An arginine on an aspartate- and glycine-rich loop marked one end of this site, with a hydrophobic patch and a proline-lysine-tyrosine stretch nearby. The target was an SseB protein N-terminal domain-containing protein from Alphaproteobacteria, possibly just one domain of it, and the binder was a nanobody. All structures and binding effects described here were computed, not measured.

Target sequence: MSECNYLGFAIVLKDFEPQNDLEVAIVEAKRGHLHIDALLMNIAASSLFISSKAEVRDDGRGFDPLLLEKDGKPLVAAFSSSDRPRLHSDVASYILQMNGREFFLRLPPKYGVIINPGYATQLIIAPDATPSLRDKLKA

Starting nanobody, numbered sequentially rather than by an antibody scheme: DVQLVESGGGLVQPGGSLRLSCAASESIFNIFNLAWYRQGPGEQRELVAVIAVFAPNKYADSVKGRFTISRDNAKNMVYLLMSNLRPEDTAVYYCNRNDDGPWGQGTQVTVSS

Predicted complex (target, then binder):
Amino acid sequence: MSECNYLGFAIVLKDFEPQNDLEVAIVEAKRGHLHIDALLMNIAASSLFISSKAEVRDDGRGFDPLLLEKDGKPLVAAFSSSDRPRLHSDVASYILQMNGREFFLRLPPKYGVIINPGYATQLIIAPDATPSLRDKLKA
Amino acid sequence: DVQLVESGGGLVQPGGSLRLSCAASESIFNIFNLAWYRQGPGEQRELVAVIAVFAPNKYADSVKGRFTISRDNAKNMVYLLMSNLRPEDTAVYYCNRNDDGPWGQGTQVTVSS
Repeated sequence: MSECNYLGFAIVLKDFEPQNDLEVAIVEAKRGHLHIDALLMNIAASSLFISSKAEVRDDGRGFDPLLLEKDGKPLVAAFSSSDRPRLHSDVASYILQMNGREFFLRLPPKYGVIINPGYATQLIIAPDATPSLRDKLKA
Repeated sequence: DVQLVESGGGLVQPGGSLRLSCAASESIFNIFNLAWYRQGPGEQRELVAVIAVFAPNKYADSVKGRFTISRDNAKNMVYLLMSNLRPEDTAVYYCNRNDDGPWGQGTQVTVSS
């Protein structure tokens, strides 16, 4: 598993100016103006940009996700816009863009997600929370 | 980096079946996409099948309907189930994350009467 230089994902957070509706929703949720359930459904309805350490072919070959760790559990690094992954380009310079709903439906059960690692809007969806989210998305 | 070891090859008669295995050394293996390749005598290596986490599986036209790629995430294994084998399926079979290496030793499949 690749280790990022971010100790616990929160030592230094970059200032965050929202660039799209999802990012506005993340900021509003951080301010307590949007319930977490509504935010999760907004993330699922949006495009996510998943960092890869290697170039991803049209058929998916080469995909090598940037993984971070919390409490011994792997977290897939994803971003709310296409330019945010550049913060980590020294370790992962490629991206896979996909629909958030499909991402959560296909994510293996033992993996969580970290949205916008290194930004003030960093959000962790723990591995034990992803099955419940997946069930809601199937309904 | 994740090490991949192919196994399960052998000699089979035409029309037979065989299951190849690709064992990974690390438990995070199940988030990676993998592919099976093969290289026949005097031939270039060719893609056979792809198993992807975030996309549907894909197959070469020559094996579609006969071969099935699958994975067992609890065991860190990817399989290639080969049915209705033909002499032209004779090759060394490799699993890999990439089409440019590094390559393992592979596993020999020989289809002969």

In the starting model, that arginine, target R61, was surrounded by the nanobody's A35, Y37, L47, V50 and D99. CDR1 lay across target P65, P108 and Y111, while F54 of CDR2 sat in the hydrophobic patch. Each variant was one nanobody mutation made on the incumbent, the best design up to that point.

K58R, in CDR2, left predicted binding essentially unchanged. Arginine rested against target D59 as lysine had, and neither formed a salt bridge. Exchanging one long cation for another offered little new, and the starting design stayed.

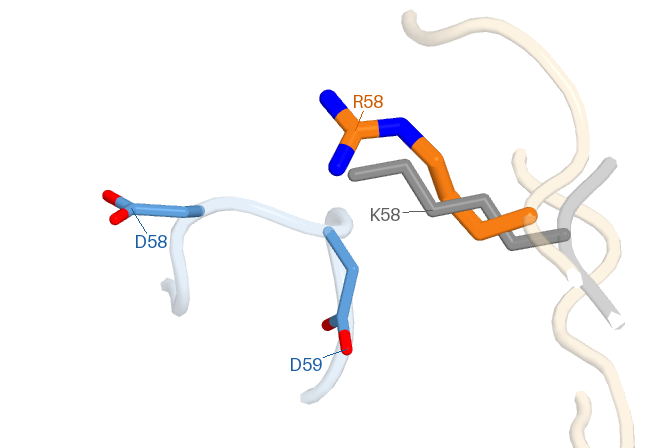
K58R beside target D58 and D59, with the old side chain in gray, the new one in orange and target residues in blue. Here and below, any dashes link polar atoms that lie close in one sampled model; the text goes by what most predictions agree on, which may be fewer bonds.

A35Q, in CDR1, was predicted to weaken binding. Glutamine still touched target R61, but the hydrogen bond from framework Y37 to that arginine disappeared. The longer side chain probably crowded a space that alanine had left open.

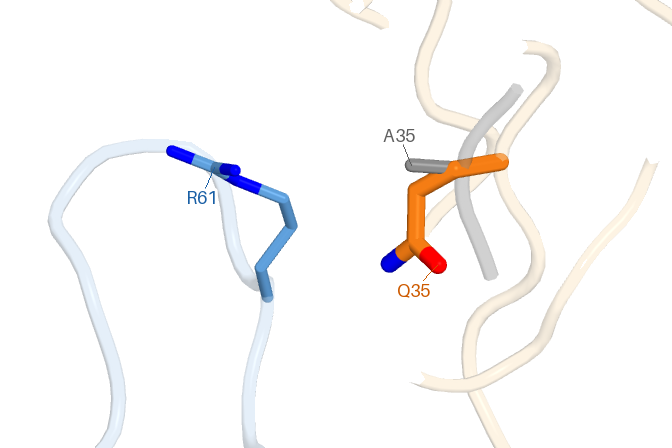
A35Q next to target R61.

With F32W, also in CDR1, the modelled interaction got stronger, and this variant became the incumbent. Phenylalanine had lain against target D64 and P65, whereas the larger indole reached F63, P65, V76, P108 and Y111. Nanobody N33 gained a hydrogen bond to the target's F63 backbone, and A52 met target G60. Broader nonpolar burial seemed to outweigh the contacts given up by nanobody I28 and I31.

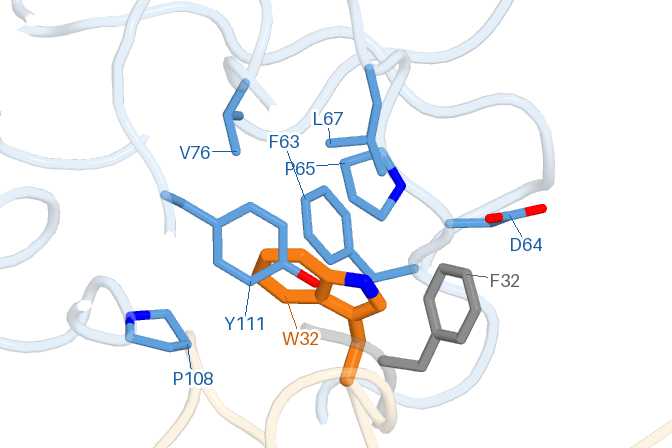
F32W among target F63, D64, P65, L67, V76, P108 and Y111.

A52L, in CDR2, gave a poorer predicted binder. Leucine kept alanine's contact with target G60, but nanobody V50 lost touch with target D59, and V53 no longer nestled against target R106. Extra bulk against the glycine may have nudged CDR2 out of place.

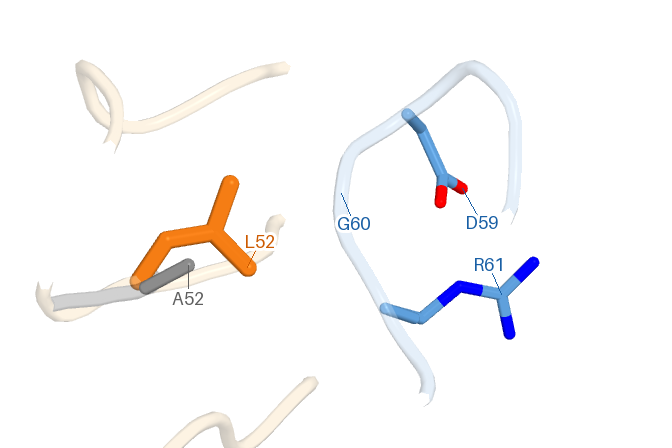
A52L facing target D59, G60 and R61.

N30Y, in CDR1, sharply reduced predicted binding. Asparagine had hydrogen-bonded to target K110 and Y111; tyrosine made neither bond and simply leaned on P108 and Y111. Nanobody I31 moved onto those same residues, while W32 lost target F63, P65 and P108. A bulky ring appeared to be a poor substitute for a short polar group here.

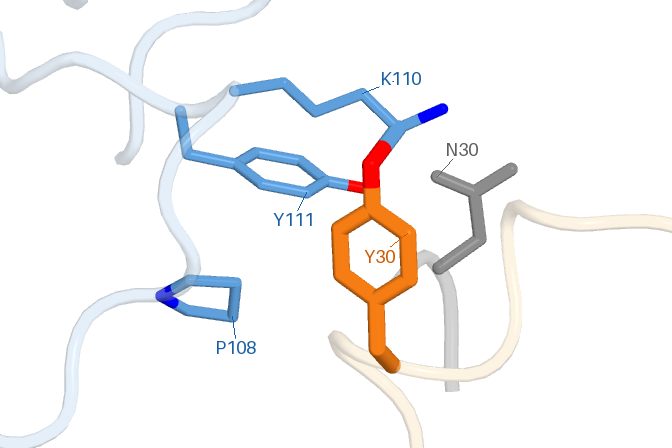
N30Y near target P108, K110 and Y111, with the old binder superimposed on the new pose.

Next door, F29W made no appreciable difference to predicted binding and was not kept. Both rings lay against target P108 and P109, although the backbone hydrogen bond to Y111 was lost. The prolines apparently accepted either aromatic.

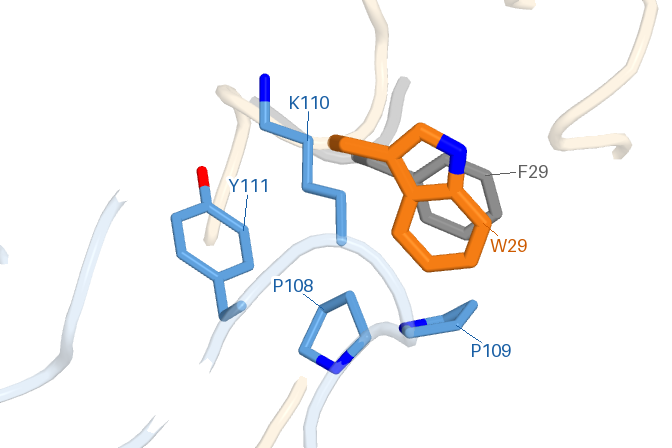
F29W alongside target P108, P109, K110 and Y111.

Predicted binding was also unchanged by P56V, in CDR2, so proline stayed. Both residues only grazed target R106, as expected of a position on the rim of the interface.

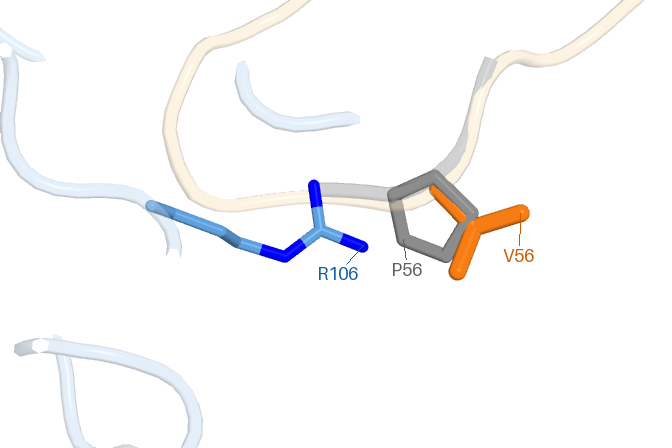
P56V near target R106.

V50R, in CDR2, was predicted to impair binding severely. Arginine retained valine's contacts with target D59 and R61 and added a salt bridge to D59, but it also brought positive charge close to R61. Nanobody Y37 and L47 both lost hold of R61, and D99 lost its salt bridge to target R57. Bulk, probably aggravated by repulsion, seemed to cost much more than the new ion pair returned.

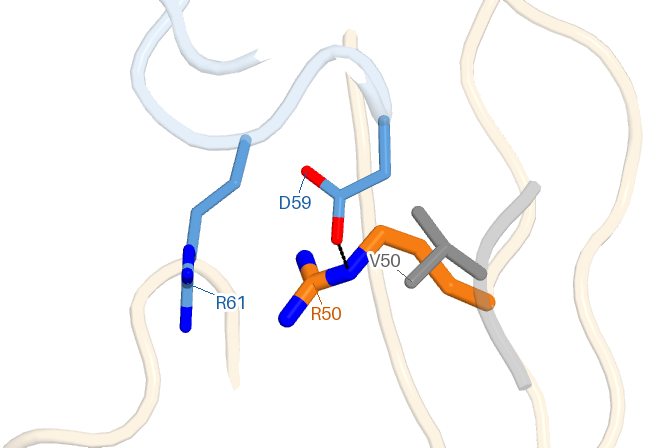
V50R with target D59 and R61.

W32D produced a far poorer predicted binder. All of the tryptophan's nonpolar contacts vanished, and the carboxylate ended up near target D64, a like charge. Nanobody I31 settled against target P65, P108 and Y111, but N33 lost its bond to the target's F63 backbone. This largely hydrophobic surface appeared to suit a ring much better than an acid.

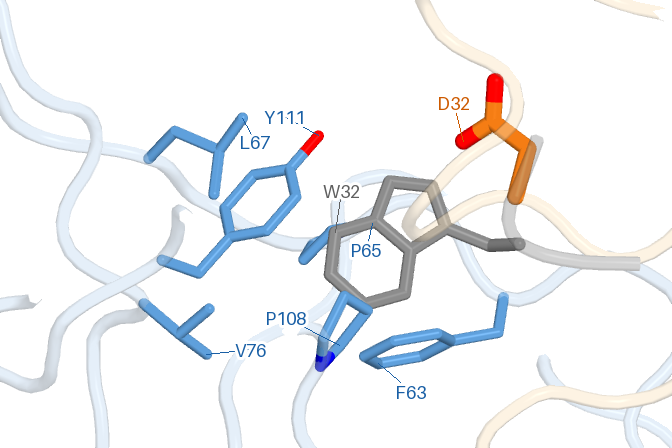
W32D amid target F63, P65, L67, V76, P108 and Y111.

The modelled interaction got weaker with F54I. Phenylalanine had touched target F63, L96, M98, F103, R106 and L107. Isoleucine kept F63, L96 and M98 and picked up G60, but no longer reached F103, R106 or L107. Hydrophobicity alone was apparently insufficient without a ring's breadth.

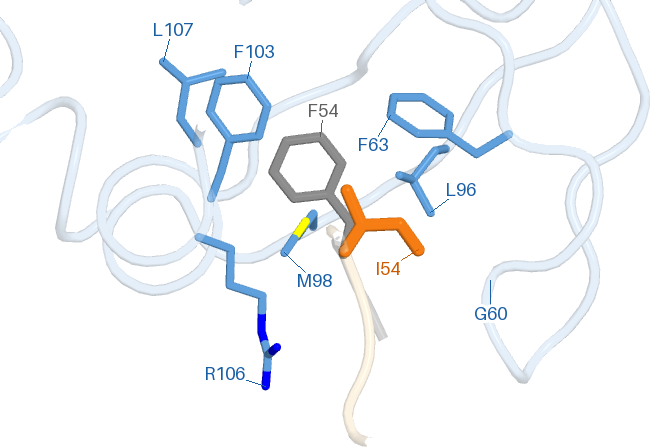
F54I with target G60, F63, L96, M98, F103, R106 and L107.

P56L neither strengthened nor weakened predicted binding appreciably, and the F32W design remained the incumbent. Leucine brushed target D59 as well as R106, but like proline and valine it made no substantial contact.

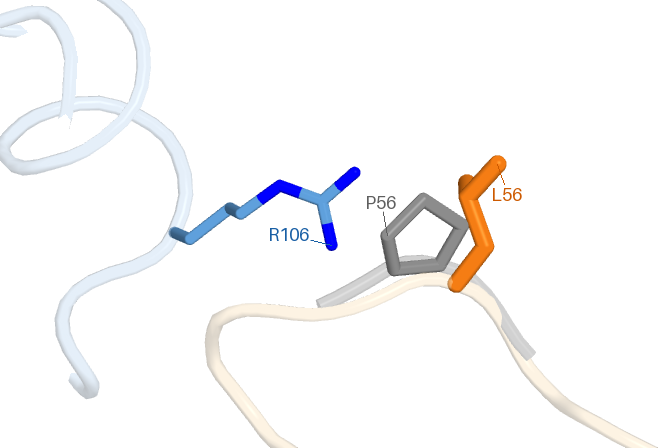
P56L beside target R106.

N30D improved predicted binding and was carried forward together with F32W. Aspartate, nearly the same shape as asparagine, kept the hydrogen bond to target Y111, sat against its ring, and turned the hydrogen bond to K110 into a salt bridge. Nanobody S27 regained a backbone bond to K110, and I28 settled against target L67 and Y111. W32 meanwhile lost target F63, P65 and P108, so the gain probably came from charge pairing and a reseated CDR1.

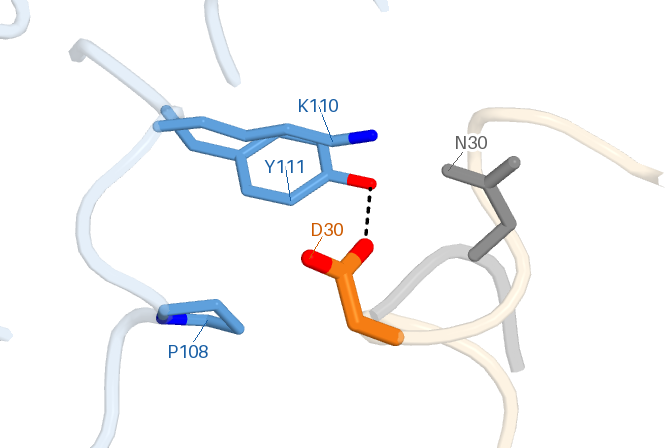
N30D with target P108, K110 and Y111.

F54W left predicted binding about where it was, and phenylalanine was retained. Tryptophan covered much the same patch, giving up target L96 but adding a hydrogen bond to the F103 backbone. Together with the isoleucine result, this suggested that a broad aromatic face mattered more than which ring supplied it.

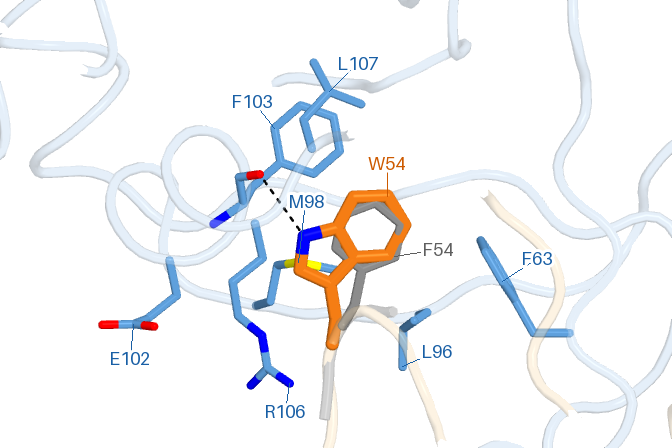
F54W among target F63, L96, M98, E102, F103, R106 and L107.

V53A, in CDR2, was predicted to weaken binding greatly. Valine had rested on target P108 while its backbone hydrogen-bonded to R106; alanine lost both interactions and only skimmed R106. Farther away, nanobody A35 lost target R61 and N98 lost its bond to target R57. Since alanine has the same backbone groups, the branched side chain probably held the loop in position for that bond.

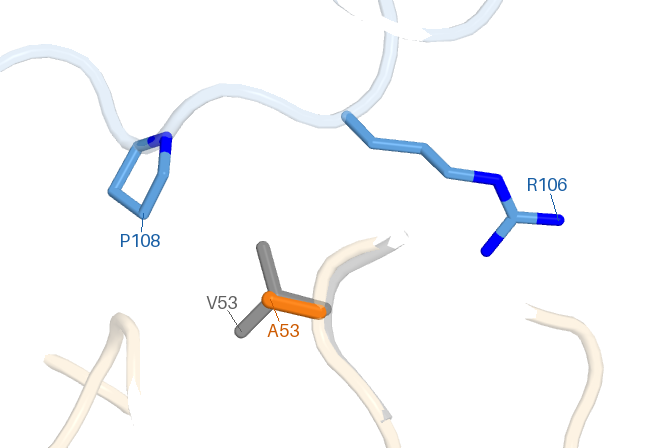
V53A next to target R106 and P108.

Predicted binding was reduced by D99S, in CDR3. The salt bridge to target R57 became a neutral hydrogen bond, and neighboring N98 lost its own bond to that arginine. Serine could reach the same partner, but the negative charge seemed to matter.

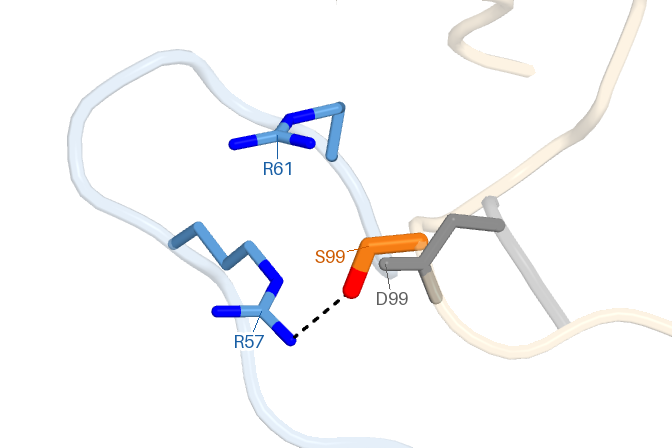
D99S facing target R57 and R61.

V50L made the modelled interaction much weaker. Leucine touched target D59 and R61 just as valine had, while nanobody A35 lost R61 and I28 lost target Y111. These modest contact changes did not fully explain so large a drop. With both leucine and arginine faring badly, however, limited room was a likelier common cause than charge.

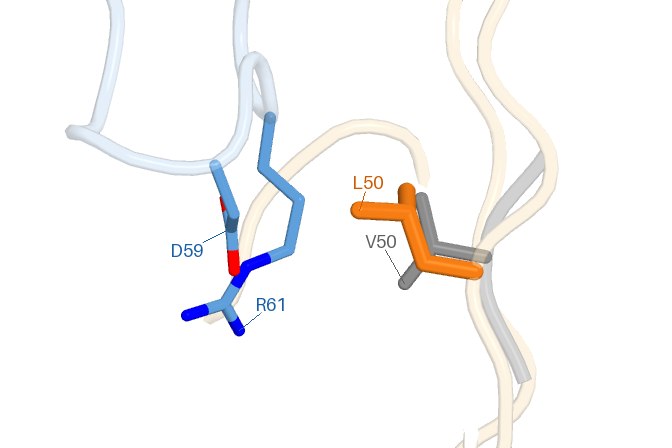
V50L against target D59 and R61.

N33Q, in CDR1, was predicted to impair binding. Asparagine had hydrogen-bonded to the backbone of target G60; glutamine touched G60 and R61 but missed that bond, presumably because of its extra methylene. Nanobody W32 recovered target F63, P65 and P108, while S27 and I28 lost their contacts with target K110, L67 and Y111.

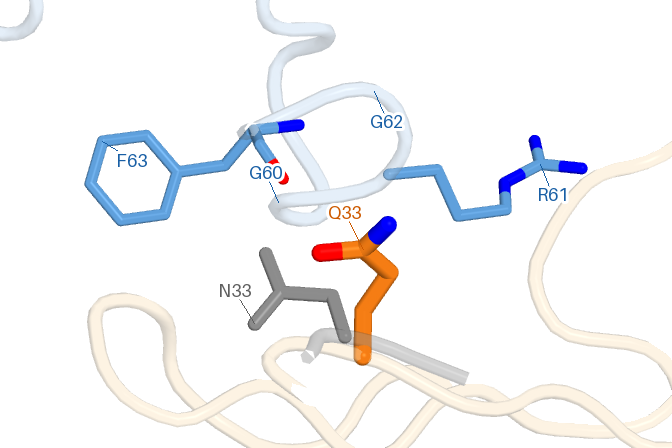
N33Q along target G60, R61, G62 and F63.

The best design overall was N30D+F32W, a far better predicted binder than the starting nanobody, with a confidently modelled interface. W32 was no longer among its main contacts, so the packing seen when tryptophan was introduced need not describe its role in this design.

Final nanobody: DVQLVESGGGLVQPGGSLRLSCAASESIFDIWNLAWYRQGPGEQRELVAVIAVFAPNKYADSVKGRFTISRDNAKNMVYLLMSNLRPEDTAVYYCNRNDDGPWGQGTQVTVSS

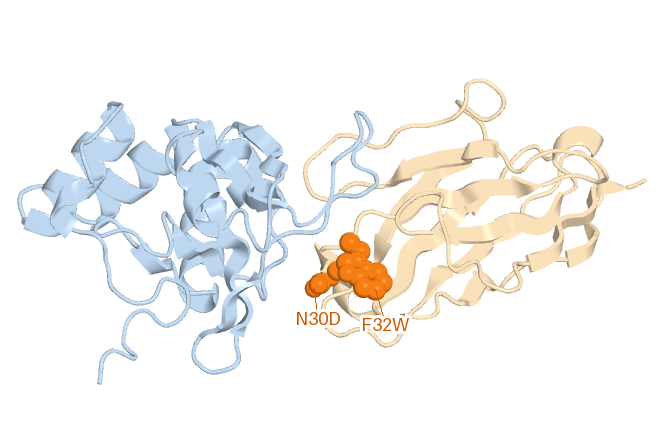
The final complex, with the target in pale blue, the nanobody in pale orange and the N30D and F32W side chains as orange spheres.

Taken together, the predictions favored short acidic side chains at nanobody positions 30 and 99, paired with target K110 and R57. They favored an aromatic at 54 for the patch around target F63, M98 and F103, supported by valine at 53 against P108. Tryptophan was preferred at 32, though its contacts shifted with the rest of CDR1, and asparagine at 33 suited the target's G60 backbone. Around target G60 and R61, the models favored compact residues, namely alanine at 35 and 52 and valine at 50, with framework Y37 left free to bond to the arginine. Positions 29, 56 and 58 tolerated the substitutions tried without gaining from them. The changes the predictions disfavored were added bulk beside that target loop, a tyrosine at 30, an acid at 32, loss of charge at 99 and smaller side chains at 53 or 54.